The target is a BON domain-containing protein from a Chloroflexota bacterium.

Target sequence: MKEPNDYAGEHLRDQLIHDPRLHEQDLTVRVEETRVTVGGRVSTPERQRAVTLAAQELMPGKEIANETVVVAQDEPEPGGDERMA

Starting binder sequence: GSARLSPDEEAFNRFYYLAPAGRAAYDRLEREAFERLPSSEKLRRFFLRVYPLIRRVEQGMSLDDFEREARAAMREILA

This is the structural model for those sequences.
């Protein structure tokens, strides 16, 4: 069942997905008492840094753990991006 | 998860993921923006200004004009 932090994680993930600096839909978010952890795949190092900035803005006072990985997208993949839970 | 995208976000995906020249142009601007804009607020303002330009490219604006106008927006934000 969802905990209060699970709802915060879903809301923060939605806010990050719609951030015009990111354009990344393959993100995961976990919100804890003092920490927010963001994972997933991002296309550029610039966007990786922007994840931390955006999370800090949305969750002031939390430590941001950025666990995203940069995955180069030199060529389009069939069907675009892939999201796996 | 909620994955519903706005029309601007859908246009971005077409521009970035389906057009290699669009991706290259955007990646250059992205790198410049993160190097030059001093705050997250200015970065957000810049990327919001890019959405109407992407729409204009879909309507026939050249990528050269796209980059020129995006860089003009960046200069306005820096001023």
């Amino acid at each position: 069942m969802k905990e209060p932090n699970d709802y915060a994680g879903e809301h923060l993930r939605d806010q990050l997905i719609h951030d015009p600096r990111l354009h990344e839909q393959d993100l995961t978010v976990r919100v804890e008492e003092t920490r927010v952890t963001v994972g997933g795949r991002v296309s550029t190092p610039e966007r990786q840094r922007a994840v931390t900035l955006a999370a800090q803005e949305l969750m002031p006072g939390k430590e941001i753990a950025n666990e995203t990985v940069v995955v180069a997208q030199d060529e389009p993949e069939p069907g675009g991006d892939e999201r796996m839970a | 998860g909620s994955a519903r995208l706005s029309p601007d976000e859908e246009a971005f995906n077409r521009f970035y993921y389906l057009a290699p020249a669009g991706r290259a142009a955007y990646d250059r601007l992205e790198r410049e923006a993160f190097e030059r804009l001093p705050s997250s607020e200015k970065l957000r303002r810049f990327f919001l200004r890019v959405y109407p330009l992407i729409r204009r490219v879909e309507q026939g604006m050249s990528l050269d004009d796209f980059e020129r106008e995006a860089r003009a927006a960046m200069r306005e934000i820096l001023a």

All structures here are predicted, and each binding outcome is computed from them rather than measured.

## Variant 1: E9->R/F34->Y

In the starting binder, E9 on helix 1 hydrogen-bonds to target H18, and F34 on helix 2 rests against target E46 and A50. For this binder, E9->R/F34->Y is predicted to hinder binding severely. No reliable complex emerges, so new contacts cannot be assigned. Reversing the charge beside H18 is one plausible cause, and the starting sequence remains the working design.

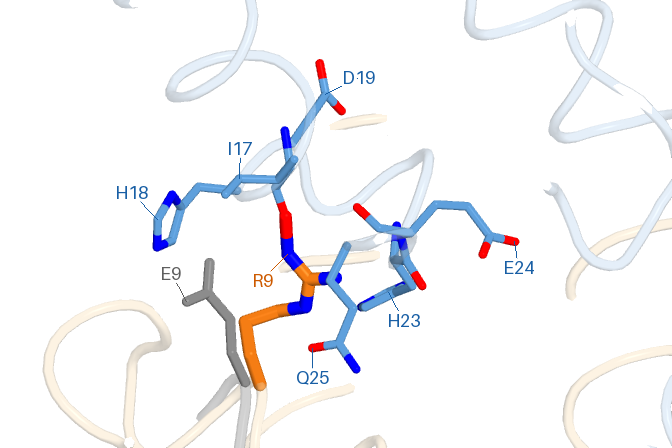
E9->R near target H18 and Q25, with the old side chain in gray, the new one in orange and target residues in blue. Throughout, dashed lines are the polar contacts of just the one model drawn; only those that persist from model to model count as bonds in the text.

## Variant 2: S2->A/L5->V

Both mutations lie in the binder's N-terminal loop, where S2 grazes target R13 and L5 lies against target Q25. In the S2->A/L5->V variant, the modelled bond with the target is weaker than in the working design. A2 has no lasting contact and V5 scarcely reaches Q25, suggesting that valine is too short to replace leucine.

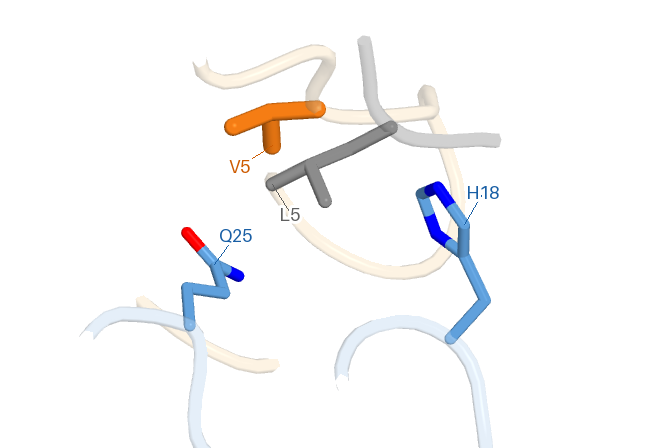
L5->V beside target H18 and Q25.

## Variant 3: E30->F/F47->I

Binder E30, on helix 2, hydrogen-bonds to target T44 and forms a salt bridge with target R47, despite lying against the like-charged E46. Binder F47, on helix 3, covers target P20 and R21. As a result of E30->F/F47->I, predicted affinity decreases sharply. The binder has no dependable placement, perhaps because a charge pair and a broad aromatic contact are removed together.

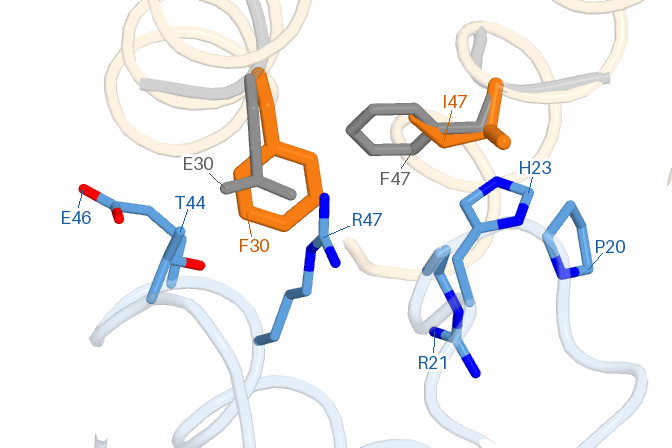
E30->F/F47->I, overlaid on the earlier pose, with target P20, R21, T44 and R47.

## Variant 4: E30->A/Y51->F

This variant truncates binder E30, the partner of target T44 and R47, and removes the hydroxyl from binder Y51, which meets target P20 and H23 from helix 3. The prediction is that E30->A/Y51->F may render the binder far less potent at binding than the working design. The complex is unresolved. Alanine cannot supply glutamate's polar bonds, a likely cost, though the missing hydroxyl may also matter.

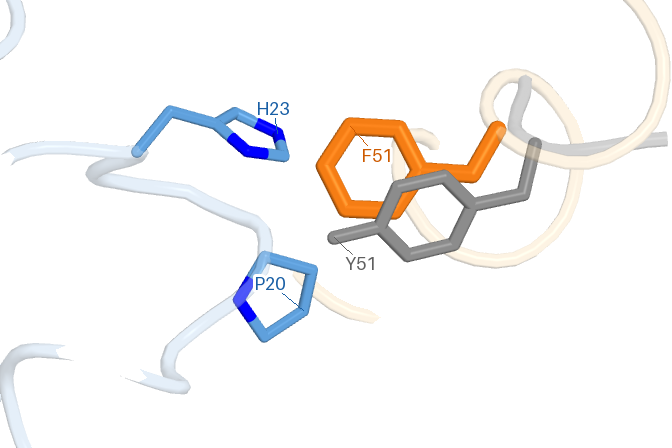
Y51->F, superposed on the earlier pose, beside target P20 and H23.

## Variant 5: E9->A/F34->Y

Binder E9, bonded to target H18, now becomes alanine, while binder F34, against target E46 and A50, again becomes tyrosine. With E9->A/F34->Y on the binder, computed affinity is decreased relative to the working design. Y34 keeps both contacts, whereas A9 loses H18, the likelier source of the penalty. Variant 1 differs only at position 9 and fares much worse, so alongside Y34, arginine appears more damaging there than simple truncation.

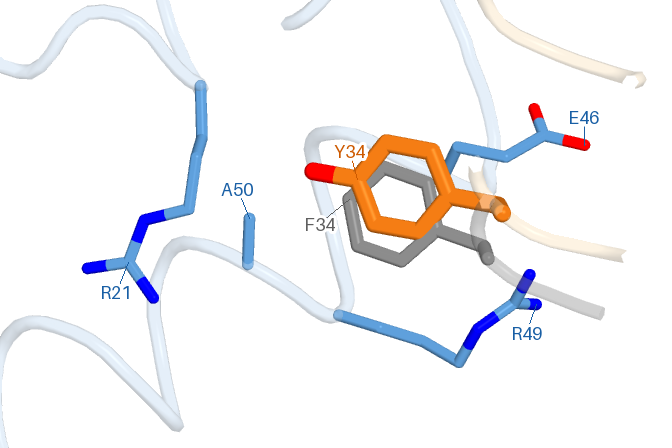
F34->Y with target E46, R49 and A50.

## Variant 6: R4->M/L43->K

Binder R4, in the N-terminal loop, only brushes target H18, while L43 on helix 3 leans on target R21. For this binder, R4->M/L43->K is expected to hinder binding greatly. No trustworthy pose is found. Lysine would put a positive charge beside R21, where leucine offers a nonpolar surface, so repulsion is a reasonable inference.

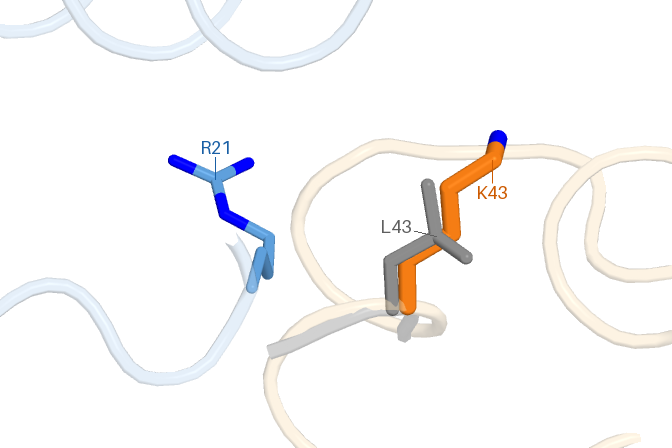
L43->K, laid onto the earlier pose, next to target R21.

## Variant 7: L5->I/E30->H

Binder L5 contacts target Q25, and binder E30 links target T44 and R47. In the L5->I/E30->H variant, the predicted association is much weaker than in the working design. The new contacts are uncertain, but histidine, being mostly neutral, would probably fail to sustain the salt bridge. The effect of isoleucine cannot be separated from this.

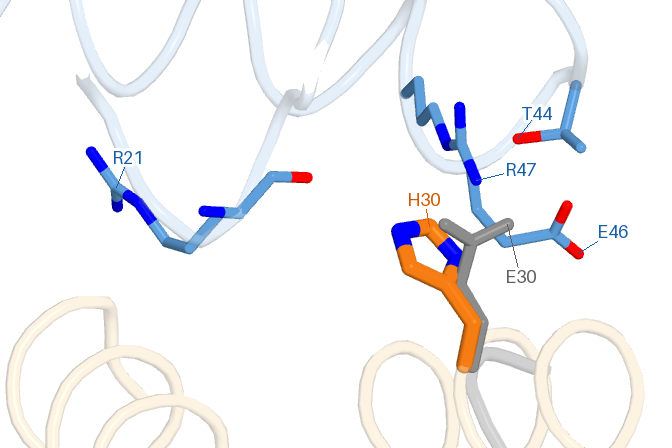
E30->H, overlaid on the earlier pose, among target T44, E46 and R47.

## Variant 8: E30->N/S40->A/E67->L

Besides E30, with its bonds to target T44 and R47, this variant alters binder S40 on helix 3, which hydrogen-bonds to target R21 and E57, and binder E67 on helix 4, which has no stable target contact. As a result of E30->N/S40->A/E67->L, modelled affinity falls steeply. No convincing complex forms, plausibly because polar anchors on two helices are disturbed at once.

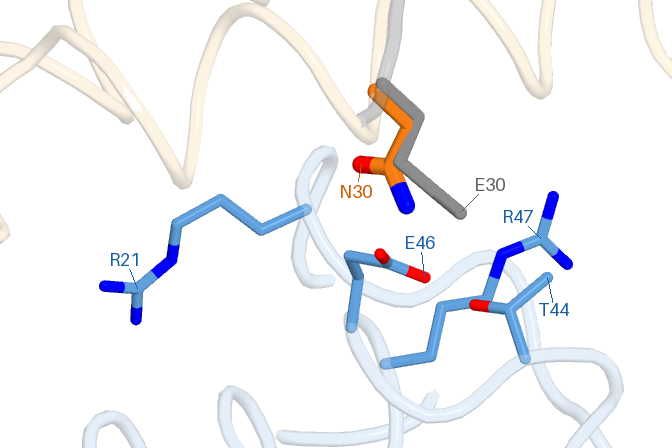
E30->N, superposed on the earlier pose, with target T44, E46 and R47.

## Variant 9: R28->E/E30->H/L48->P

On the binder's helix 2, R28 has no regular target partner and E30 pairs with target R47; on helix 3, L48 touches target P20. According to the prediction, R28->E/E30->H/L48->P may leave the binder much less able to bind than the working design. Its position is undetermined. Beyond the probable loss of the salt bridge, proline lacks a backbone amide hydrogen and could distort helix 3.

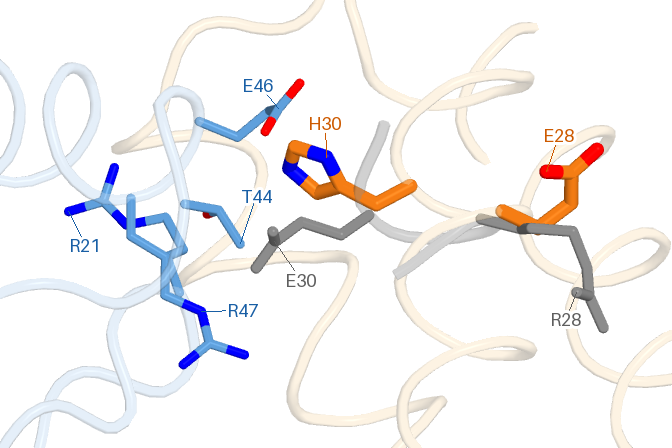
R28->E/E30->H, laid onto the earlier pose, with target T44, E46 and R47.

## Variant 10: R4->A/D27->L/E30->Q

Binder R4 skims target H18, and D27 on helix 2 lightly touches target T44 and R47, the residues to which binder E30 bonds. With R4->A/D27->L/E30->Q on the binder, predicted affinity is greatly decreased relative to the working design. There is no reliable pose to inspect. Glutamine preserves glutamate's length but not its charge, which suggests that the charge matters, although the accompanying mutations may share responsibility.

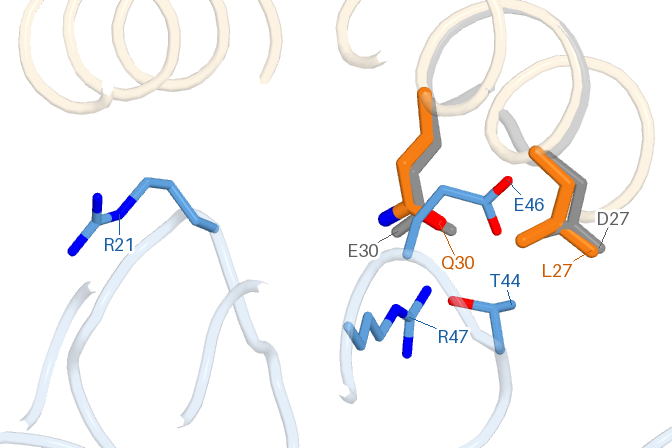
D27->L/E30->Q, overlaid on the earlier pose, near target T44, E46 and R47.

## Variant 11: N13->Q/A24->R

Binder N13, on helix 1, just reaches target Q25, and A24 on helix 2 makes no persistent target contact. For this binder, N13->Q/A24->R is predicted to help binding, and both mutations enter the working design. Q13 lightly touches target H23 as well as Q25, R24 finds no steady partner, and binder Y16 now rests on target Q73. Glutamine's extra reach, or a positive charge facing an acidic target, may contribute, but these small contact changes do not settle the cause.

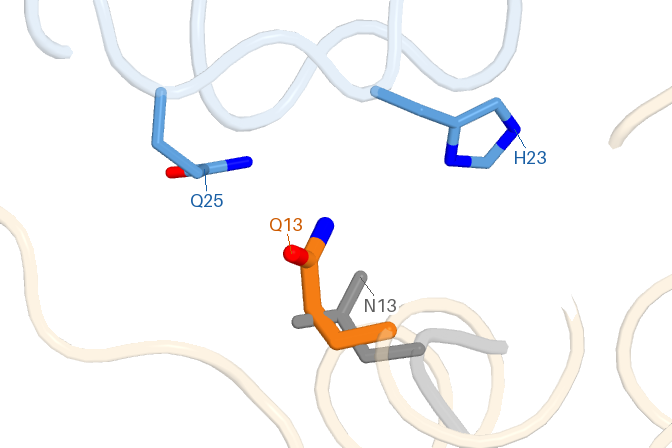
N13->Q beside target H23 and Q25.

## Variant 12: F12->P/L43->F

Binder F12, on helix 1, lies against target H23, and binder L43 against target R21. In the F12->P/L43->F variant, the computed bond with the target is far weaker than in the working design. The binder cannot be placed with confidence. Proline removes an aromatic contact and probably disrupts helix 1, while phenylalanine may be too bulky beside R21.

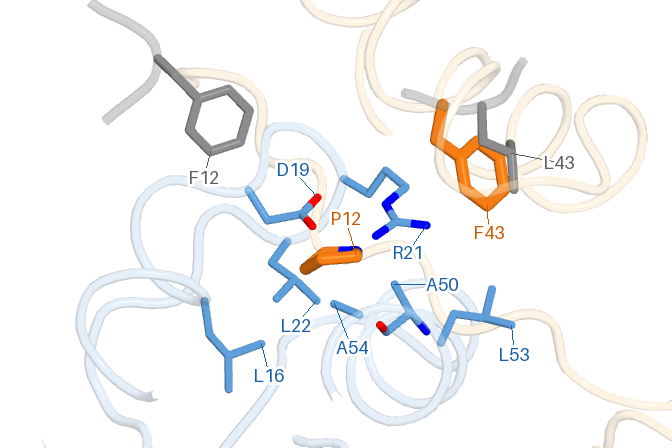
F12->P/L43->F, superposed on the earlier pose, with target D19, R21, L22 and A50.

## Variant 13: Q13->Y/L43->F

Binder Q13 sits at the edge of target H23 and Q25, and binder L43 abuts target R21. As a result of Q13->Y/L43->F, expected affinity decreases drastically. Again no dependable complex appears, this time without a proline. That adds to the suspicion that phenylalanine fits poorly at position 43, although tyrosine at position 13 could also crowd the interface.

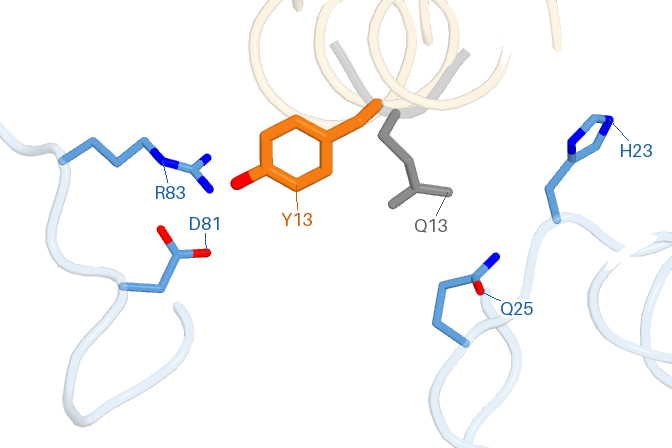
Q13->Y, laid onto the earlier pose, with target H23, Q25, D81 and R83.

## Variant 14: Y17->Q/L48->I/I77->V

In the working design, Y17 on helix 1 hydrogen-bonds to target E24 and S43 and contacts target Q73. Binder L48 meets target P20, while I77 on helix 4 has no consistent target contact. Y17->Q/L48->I/I77->V may, by prediction, render the binder more potent at binding, and all three mutations are carried forward. I48 retains the P20 contact, but Q17 and V77 hold no steady partner, and binder Y26 loses a hydrogen bond to target H23. The contacts do not explain the gain.

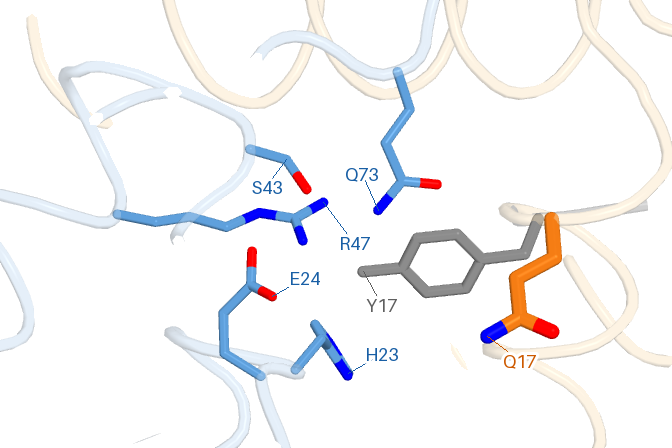
Y17->Q with target E24, S43 and Q73.

## Variant 15: G1->S/A19->N

Both positions lie in binder loops, with G1 grazing target D14 and A19 lacking any stable contact. With G1->S/A19->N on the binder, modelled affinity is increased relative to the working design, which takes on both mutations. Neither new residue steadily engages the target, and hydrogen bonds disappear from the binder's R4 backbone to target H18 and from binder Y16 to target R47. The benefit may lie in loop conformation, since the contacts offer no explanation.

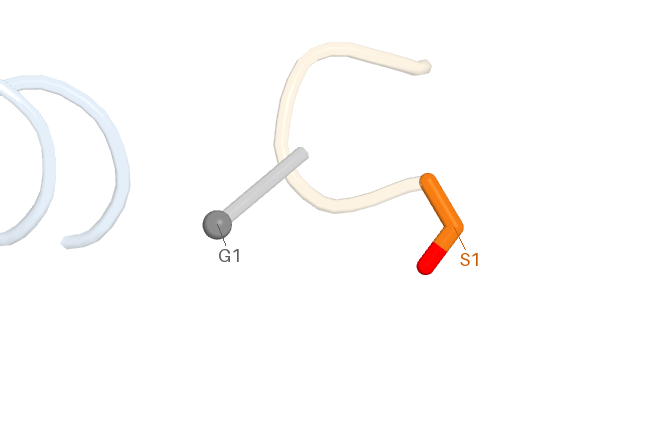
G1->S, with the old binder laid onto the new pose and no target residue near enough to draw.

## Variant 16: S2->A/Q17->Y/F34->Y

Binder S2 now hydrogen-bonds to target D14, binder Q17 brushes target Q73, and binder F34 covers target E46 and A50. For this binder, S2->A/Q17->Y/F34->Y is predicted to hinder binding. Y17 recovers its hydrogen bonds to target E24 and S43, and binder Y16 and Y26 regain theirs to target R47 and H23. However, A2 loses D14, Y34 loses A50, and binder R31 no longer rests on target E46. These losses may outweigh the restored bonds.

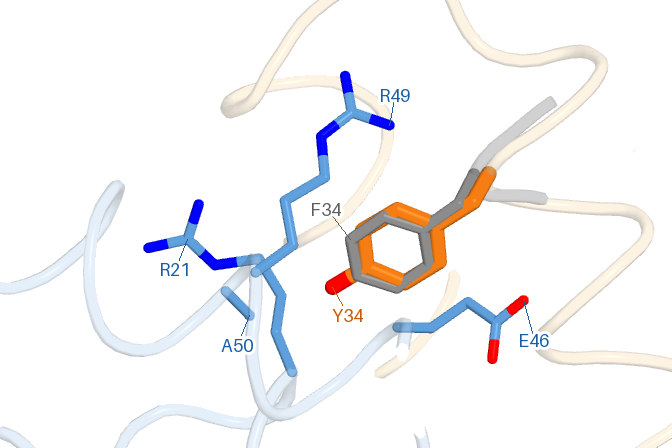
F34->Y near target E46, R49 and A50.

## Variant 17: R44->N/F47->H

On the binder's helix 3, R44 and F47 both lie against target P20 and R21, and R44 forms a salt bridge with target E57 despite the nearby positive charge of R21. In the R44->N/F47->H variant, predicted binding is far weaker than in the working design. No reliable arrangement is obtained. Asparagine cannot form the salt bridge, and histidine is smaller and more polar than phenylalanine, so both probably loosen this patch.

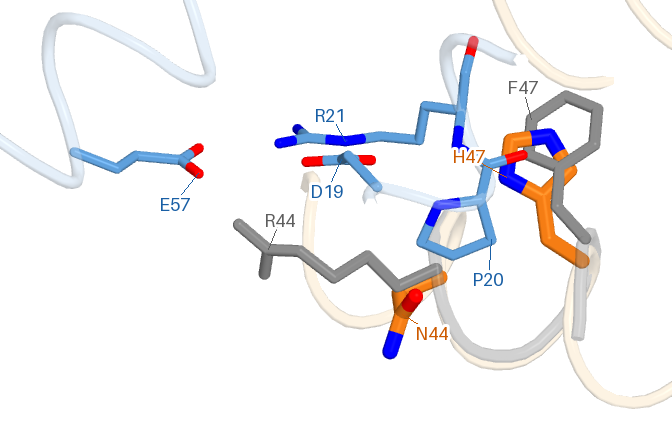
R44->N/F47->H, overlaid on the earlier pose, with target P20, R21 and E57.

## Variant 18: Y16->Q/Y51->S

Binder Y16 spans target S43, R47 and Q73, while binder Y51 sits against target P20 and H23. As a result of Y16->Q/Y51->S, computed affinity decreases. Q16 hydrogen-bonds to R47 but gives up the broader packing, and S51 hardly reaches H23. Binder F12 gains contact with target R47, but binder Q13 loses a hydrogen bond to the target's H23 backbone, and binder R23 and L43 lose packing against target Q73 and R21, respectively. Smaller polar side chains seem unable to replace the two rings together.

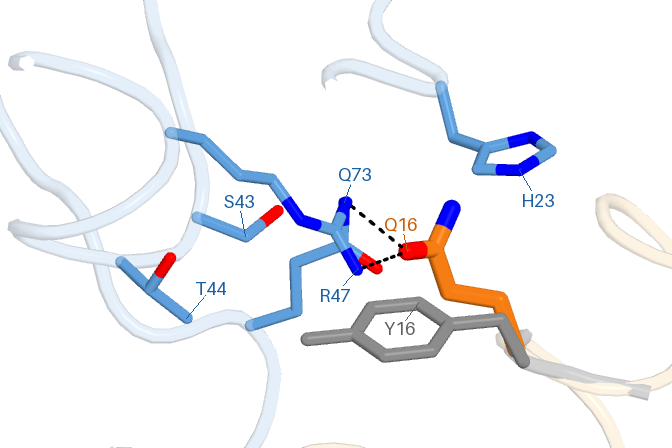
Y16->Q among target S43, R47 and Q73.

## The final design and what the target favors

The best design overall is variant 15, which carries G1->S/N13->Q/Y17->Q/A19->N/A24->R/L48->I/I77->V relative to the start. Its interface is confidently modelled, and it is predicted to bind far better than the starting binder.

Final binder sequence: SSARLSPDEEAFQRFYQLNPAGRRAYDRLEREAFERLPSSEKLRRFFIRVYPLIRRVEQGMSLDDFEREARAAMREVLA

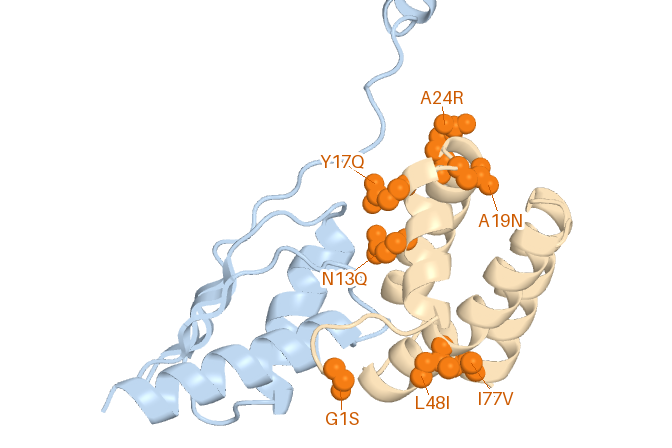
The whole final complex, with the target in pale blue, the binder in pale orange and side chains that differ from the start as orange spheres.

The predictions most consistently favor glutamate at binder position 30, facing target T44 and R47. Every variant that replaces it fares far worse, although none changes it alone. Nearby, they favor phenylalanine at position 34, against target E46 and A50.

Around target P20 and R21, they favor nonpolar and aromatic surfaces from binder L43, F47, Y51 and isoleucine or leucine at position 48, flanked by the hydroxyl of S40 and the positive charge of R44, both directed at target E57. Toward the binder's N-terminus, the preferred arrangement has S2, E9 and Q13 hydrogen-bonding to target D14, H18 and the H23 and Q25 pair, respectively. Binder L5 lies against target Q25, and the rings of binder F12 and Y16 cover target H23 and the patch of S43, R47 and Q73. In the final model, binder R23 also forms a salt bridge with target D74, with binder R24 alongside.

The predicted gains come from grouped, mostly peripheral mutations that preserve this core. The predictions argue against removing the charges at binder positions 30 and 44, placing a positive charge at 9 or 43, adding bulky rings at 13 or 43, replacing the core aromatic rings with smaller side chains, and introducing proline into the contacting helices.